This is a problem of charge. The target is a MerR family transcriptional regulator from Actinomycetes, one of a family of DNA-binding proteins that control genes. The binder is a nanobody of 115 residues, numbered sequentially along the chain shown. Everything here, structures and outcomes alike, is computed by a structural model rather than measured: likely, but unverified.

Target sequence: MAGTIHIGEVAERTGLSLRTLRHYDDVGLVKPSDRTDAGYRLYTDADVERILLIRRMKPLGFSLDQMGEVLTASAALAKDPSDATARAALDSFVADAEQRREKLAAQLEAAEELIERLASPLQPPANRAASGRVHDGTRA

Starting nanobody sequence: EVQLVESGGGLVQTGDSLRLSCAASGSTSGILLMAWFRQAPGKQRELVARVDVLEPTQYADFAKVRFTISRDTAKQTVYLQMSSLRPEDTAVYYCAVERRVRLYWGQGTQVTVSS

The site is mostly helical, and charged side chains crowd it: E9, E12, R13, E49, R55 and R56 of the target. Between them lie small nonpolar patches, L52 and L53 on a helix, L16 in a loop and P59 nearby. A binder has to pair with the charges and also cover the patches.

The starting nanobody does some of both. In CDR2, the side chain of its R50 hydrogen-bonds to the backbone of target E12, and its D52 forms a salt bridge with target R55. In CDR3, its E98 pairs with target R56 and its R102 with target E49, while V101 and L103 cover target leucines. Framework residues F37, L47 and W105 rest against target E12 and R13. Framework R45 sits near target R13, a like charge. This nanobody is the first template, and each design below is compared with the template of its moment.

## Design 1: L32I/R50Q

This double swap is a far poorer predicted binder than the template, which stays. In the template, L32 (CDR1) only grazes target R55 and R56, while the R50 side chain holds the backbone of target E12. With I32 and Q50, the model finds no placement of the nanobody that it trusts. Glutamine is shorter than arginine and uncharged, so losing the hold on E12 may matter most, but the two swaps are not separated.

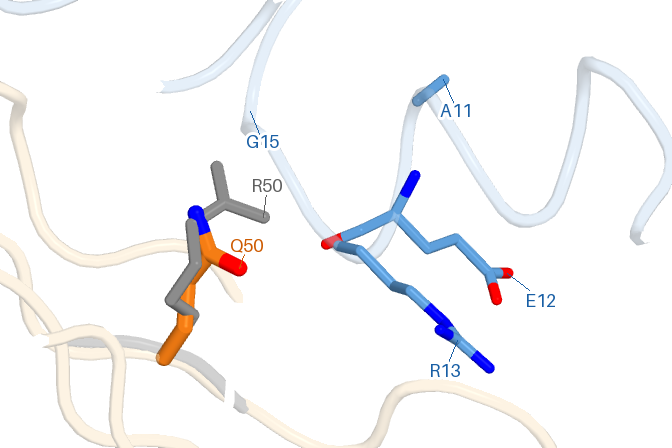
Close-up of R50Q laid onto the earlier design's pose, with target A11, E12, R13 and G15; the old side chain is gray, the new one orange and the target blue. These views use one predicted model apiece and draw its polar contacts as dashes; the text follows the consensus of the predictions, so the two can differ.

## Design 2: L54Y/E55F/V101F

A better predicted binder, this triple swap becomes the new template. In CDR2, L54 lies on target R55, and Y54 reaches target P59 as well. E55 has only a glancing touch with target R55, whereas F55 covers target G15 and L16. In CDR3, V101 contacts target E49, L52, L53 and R56; F101 keeps all but E49. The likely gain is more aromatic surface over nonpolar patches and arginine side chains, though no single swap can claim it.

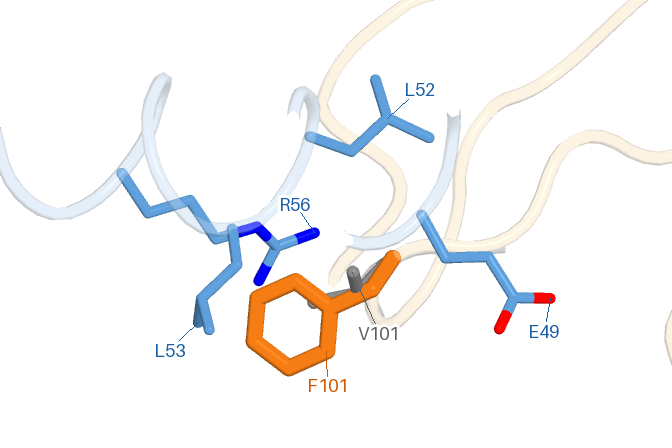
Close-up of V101F, with target E49, L52, L53 and R56.

## Design 3: L33M

Here a single CDR1 swap gives a poorer predicted binder, so the template does not change. L33 lightly touches target R13, T14 and R55; M33 keeps only the touch on R13. Elsewhere, the binder's R102 now also lies against target E49, which evidently doesn't compensate. Leucine and methionine are both nonpolar, so the lost light contacts are the only visible clue.

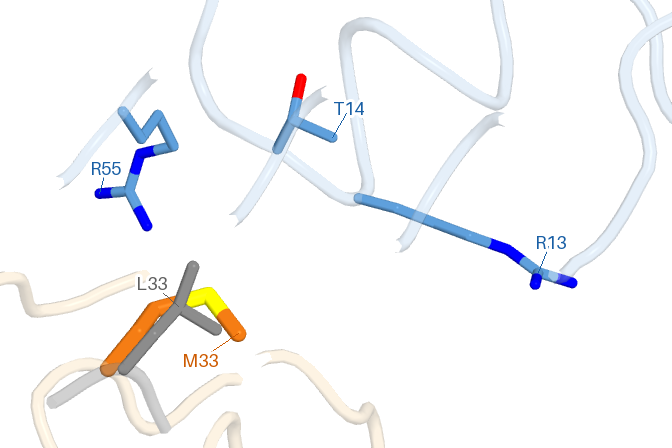
Close-up of L33M, with target R13, T14 and R55.

## Design 4: L32F/R50K/F55L

Compared with the template, this is a far poorer predicted binder, and it is set aside. Before the swaps, L32 lies on target R56, R50 holds the backbone of target E12, and F55 covers target G15 and L16. Afterwards the model cannot settle the complex with confidence. Lysine keeps the positive charge of arginine but has fewer hydrogen-bonding groups, so charge alone may not be enough at position 50. The F55L swap also removes an aromatic ring, and the design cannot say which change costs most.

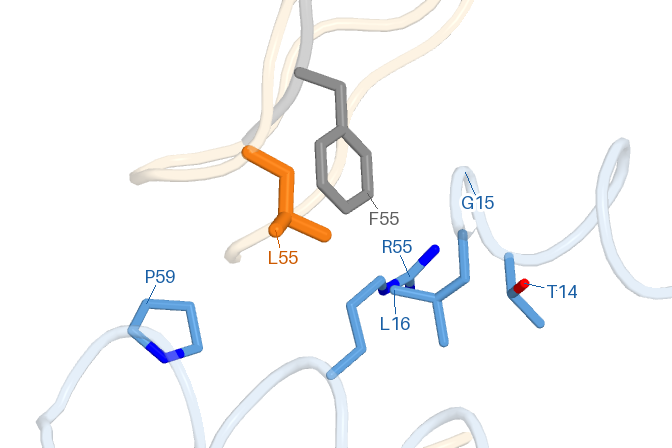
Close-up of F55L, with target T14, G15, L16, R55 and P59.

## Design 5: F101M

The prediction is a poorer binder, and the template keeps F101. This is a clean test of one CDR3 position. Both F101 and M101 rest on target L52, L53 and R56, so the list of contacts does not explain the drop. What differs is the side chain: methionine is nonpolar but flexible, and it has no aromatic ring to set against the leucines and the arginine.

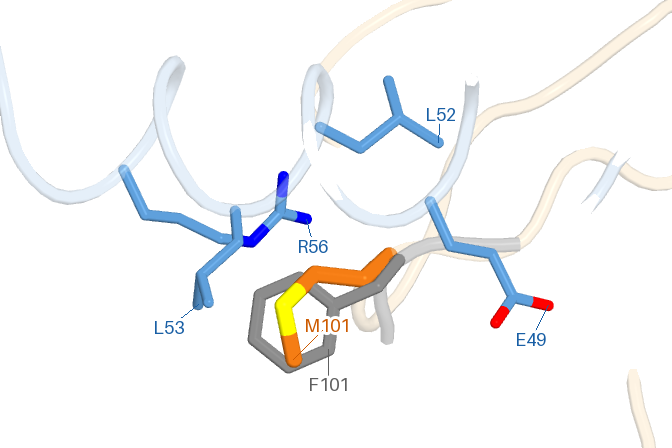
Close-up of F101M, with target E49, L52, L53 and R56.

## Design 6: D52E/F101W

Paired, these swaps make a far poorer predicted binder; the template stands. D52 forms the salt bridge with target R55, and F101 covers target L52, L53 and R56. Neither set of contacts can be read in the new design, because the model has no reliable placement for it. Both swaps preserve the chemistry, acid for acid and aromatic for aromatic, but both add size. A tight fit at one or both positions would account for the result.

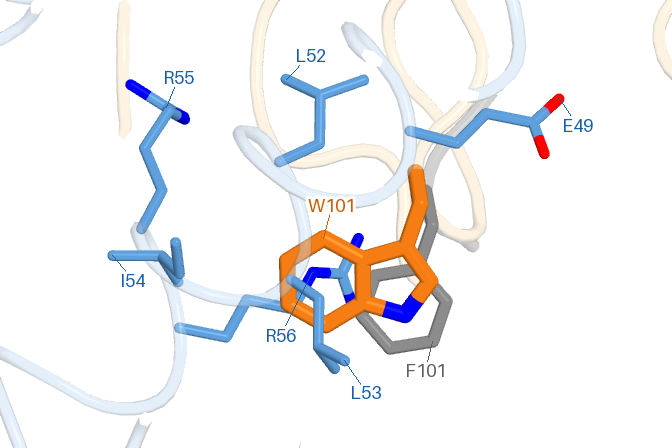
Close-up of F101W laid onto the earlier design's pose, with target E49, L52, L53, I54, R55 and R56.

## Design 7: L32Q

L32Q is a poorer predicted binder than the template, so L32 remains. Q32 still lies on target R56, as L32 does. The binder's R102 gains a contact with target E49, while its F55 loses target G15. A polar side chain probably covers the nonpolar part of the arginine less favorably than leucine does.

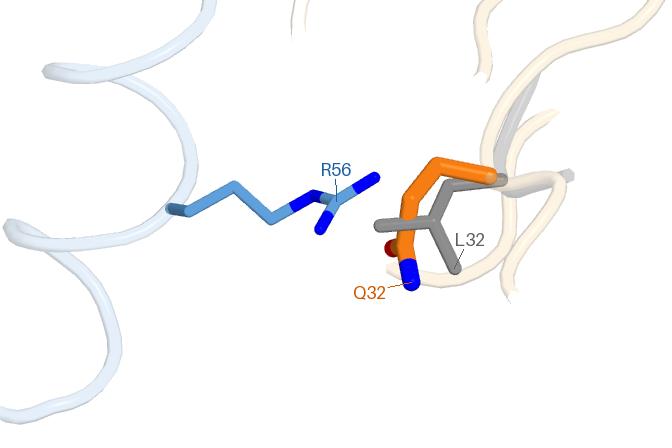
Close-up of L32Q, with target R56.

## Design 8: F101N

With asparagine at position 101, the design is a far poorer predicted binder, and the template is kept. F101 sits over target L52, L53 and R56; with N101 the model loses confidence in the whole complex. This is a single swap, so the effect belongs to position 101. Asparagine is small and polar, a poor match for two leucines, and it fares worse here than nonpolar methionine did.

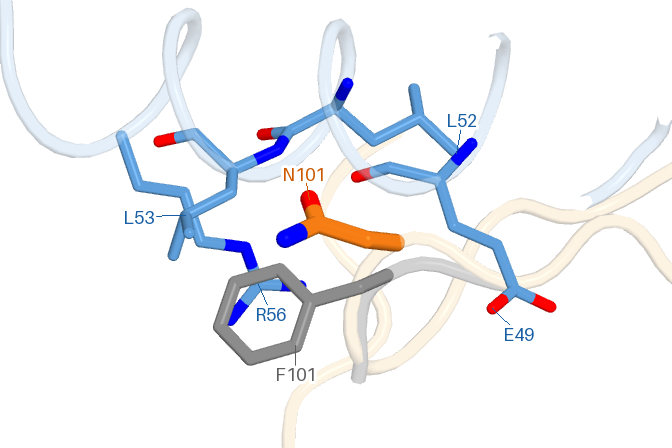
Close-up of F101N laid onto the earlier design's pose, with target E49, L52, L53 and R56.

## Design 9: L32E

This swap yields a far poorer predicted binder, and the template carries on with L32. On paper, a glutamate facing target R56 looks sensible, since opposite charges attract. Yet the model gives no dependable placement once E32 replaces L32. One possible reason is that the position favors nonpolar contact with the arginine over another charge, which also fits the milder loss with glutamine.

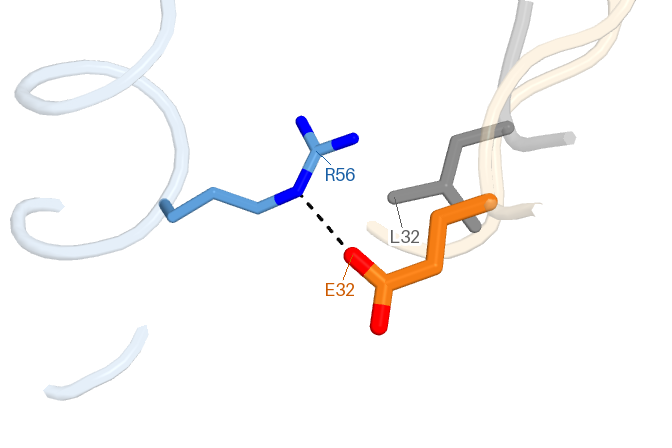
Close-up of L32E, with target R56.

## Design 10: R50L/F101E/L103S

Three swaps together give a far poorer predicted binder, so none is carried forward. The template has R50 on the backbone of target E12, F101 on target L52, L53 and R56, and L103 on target R13. In the new design the model can vouch for none of this. L50 cannot hydrogen-bond through its side chain, E101 brings charge to a leucine patch, and S103 is small and polar. Any of these could do harm, and the shares cannot be divided.

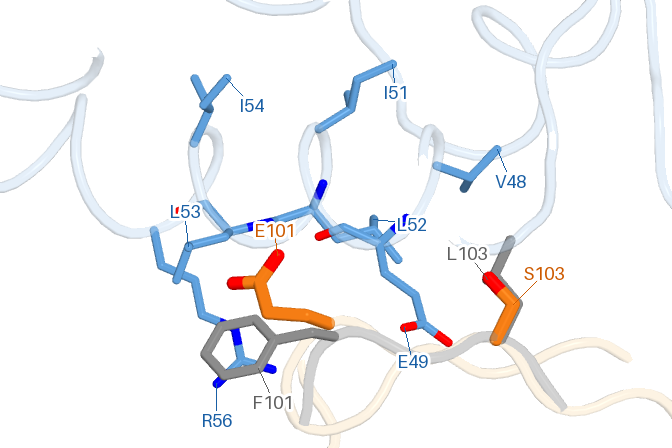
Close-up of F101E and L103S laid onto the earlier design's pose, with target V48, E49, I51, L52, L53, I54 and R56.

## Design 11: G30R

The outcome is a better predicted binder, and R30 enters the template. G30 (CDR1) merely brushes target R56, and R30 makes no lasting contact with the target at all. The binder's R102 does gain packing against target E49, but the same gain appeared with L33M and L32Q, both poorer. The contacts therefore leave this improvement unexplained.

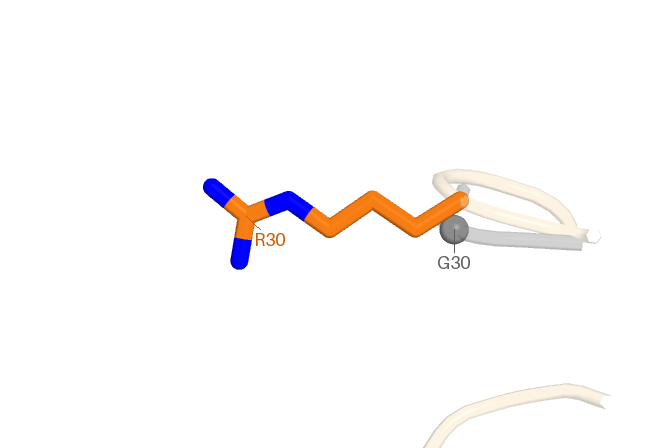
Close-up of G30R, with no target residue close enough to be drawn.

## Design 12: F55W

Tryptophan at position 55 makes a poorer predicted binder, so the template retains F55. F55 covers target G15 and L16; W55 covers both and adds target R55. More contact, then, does not mean a better prediction. The larger ring system may simply fit this loop less comfortably.

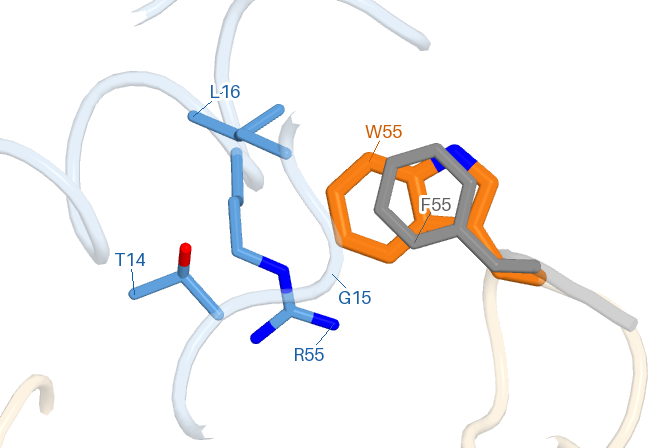
Close-up of F55W, with target T14, G15, L16 and R55.

## Design 13: R50V/Y54F/F101L

This combination is a far poorer predicted binder, and the template is unchanged. R50 holds the backbone of target E12, Y54 lies on target R55, R56 and P59, and F101 rests on target L53 and R56. After the swaps no confident arrangement is left to compare. V50 has no polar side-chain group to replace the hydrogen bond, which is a plausible main loss, though Y54F and F101L may contribute.

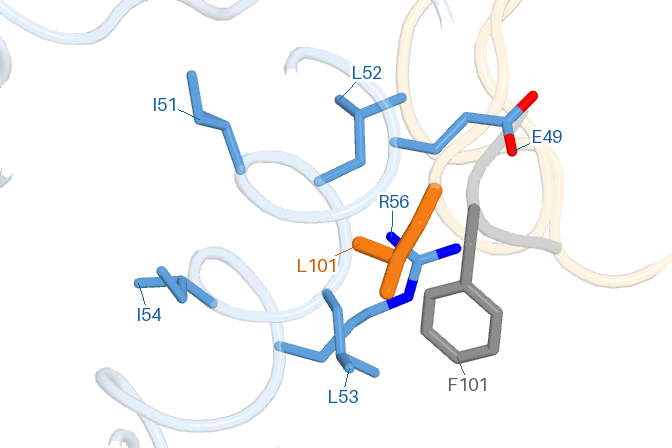
Close-up of F101L laid onto the earlier design's pose, with target E49, I51, L52, L53, I54 and R56.

## Design 14: L32F/R99Y

Relative to the template, this pair is a better predicted binder, and both swaps are carried forward. F32 lies on target R56, just as L32 did. In CDR3, neither R99 nor Y99 has a steady contact with the target. An aromatic ring can stack well on arginine, which may favor F32, but the design does not separate it from R99Y.

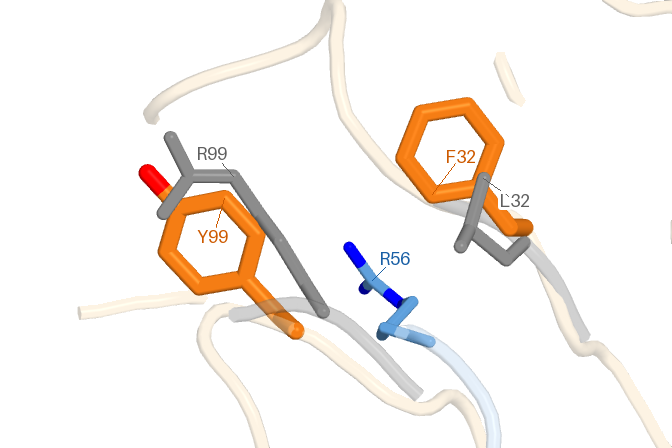
Close-up of L32F and R99Y, with target R56.

## Design 15: Y54Q/E98Q

Swapping both residues for glutamine produces a far poorer predicted binder; the template keeps Y54 and E98. Y54 covers target R55, R56 and P59, while E98 touches target L52 and pairs with target R56. The model no longer supports a definite complex. One swap removes an aromatic ring and the other a negative charge beside an arginine, so either loss could be responsible.

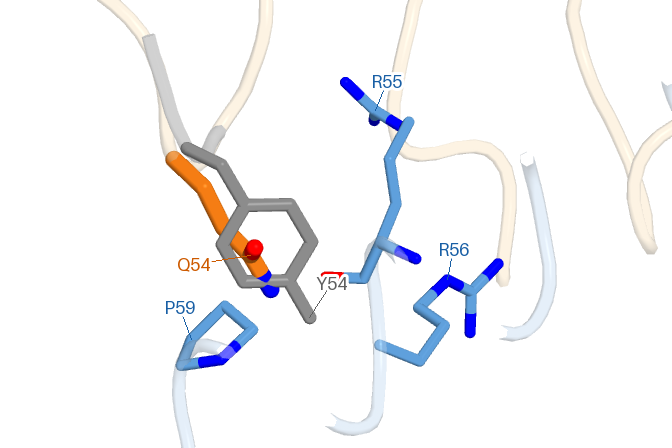
Close-up of Y54Q laid onto the earlier design's pose, with target R55, R56 and P59.

## Design 16: E98D

E98D, alone, is a poorer predicted binder, and E98 stays in the template. D98 keeps both the contact with target L52 and the salt bridge with target R56. There are even new contacts: the binder's L33 on target T14, F55 on R55 and L103 on V48. The contacts thus fail to explain the loss. Aspartate is shorter than glutamate, so the same charge may be less well placed.

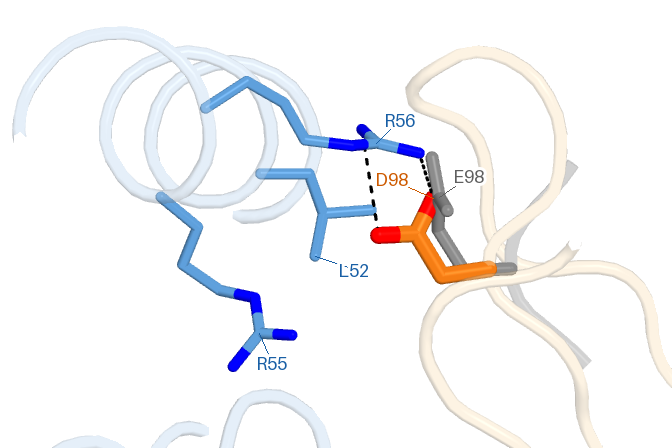
Close-up of E98D, with target L52, R55 and R56.

## Design 17: R50Y/F101M

The last pair is a far poorer predicted binder, and the template is left as it was. R50 gives up its hydrogen bond to the backbone of target E12, F101 its place on target L53 and R56, and no trusted complex replaces them. On an earlier template F101M alone was poorer, but not far poorer, which suggests that R50Y adds harm of its own.

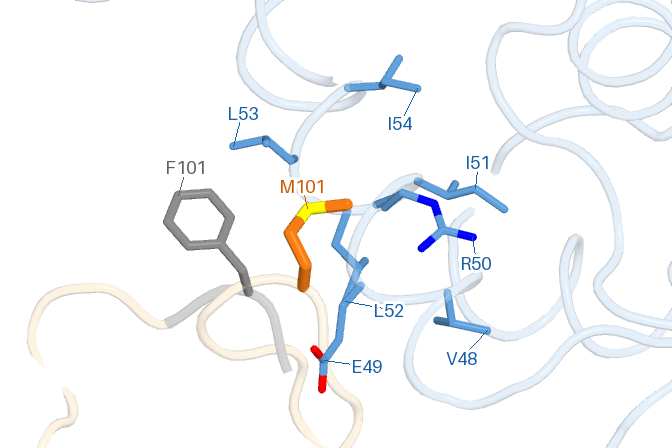
Close-up of F101M laid onto the earlier design's pose, with target V48, E49, R50, I51, L52, L53 and I54.

## The final design

The best design is therefore the template that came out of L32F/R99Y. It carries G30R, L32F, L54Y, E55F, R99Y and V101F, and it is a far better predicted binder than the starting nanobody.

Final nanobody sequence: EVQLVESGGGLVQTGDSLRLSCAASGSTSRIFLMAWFRQAPGKQRELVARVDVYFPTQYADFAKVRFTISRDTAKQTVYLQMSSLRPEDTAVYYCAVEYRFRLYWGQGTQVTVSS

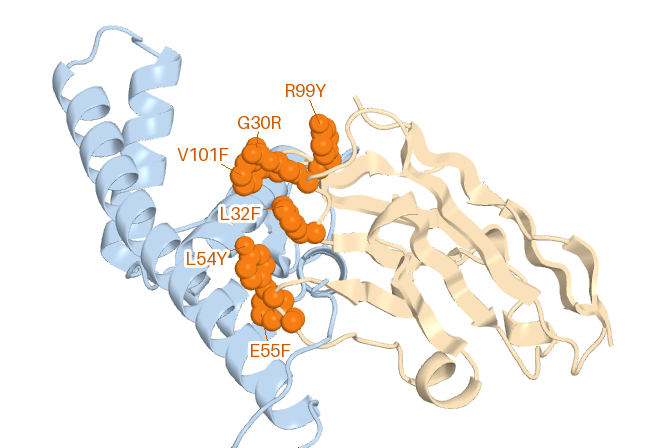
The whole final complex, with the target pale blue, the binder pale orange and the side chains that differ from the start shown as orange spheres.

## What this target wants from a binder

The predictions favor a binder that pairs charges and covers the nonpolar patches with aromatic rings. At position 50, keep arginine: its side chain reaches the backbone of target E12, and every design that replaced it, with Q, K, L, V or Y, fell far behind, though always alongside other swaps. Keep D52 for target R55 and E98 for target R56. Aspartate at 98 is poorer even with the salt bridge intact; the evidence at 52 comes only from a double swap.

Position 101 wants phenylalanine over target L53 and R56. Methionine alone is poorer and asparagine far poorer, while W, E and L failed in combinations. Position 55 also suits phenylalanine, against target G15 and L16, and tryptophan is too much. Tyrosine at 54 serves target R55, R56 and P59, though its swaps were never tested alone. Position 32, over target R56, prefers a nonpolar side chain to glutamine or glutamate, with phenylalanine the likely choice. L33 is best left alone.

R102, paired with target E49, and the framework contacts of F37, L47 and W105 persist in the final design, but no swap tested them. The gain from G30R has no explanation in the contacts, so it is a result to note rather than a rule. Above all, avoid judging a swap by its number of contacts: F55W and E98D both gained some and were still poorer predicted binders.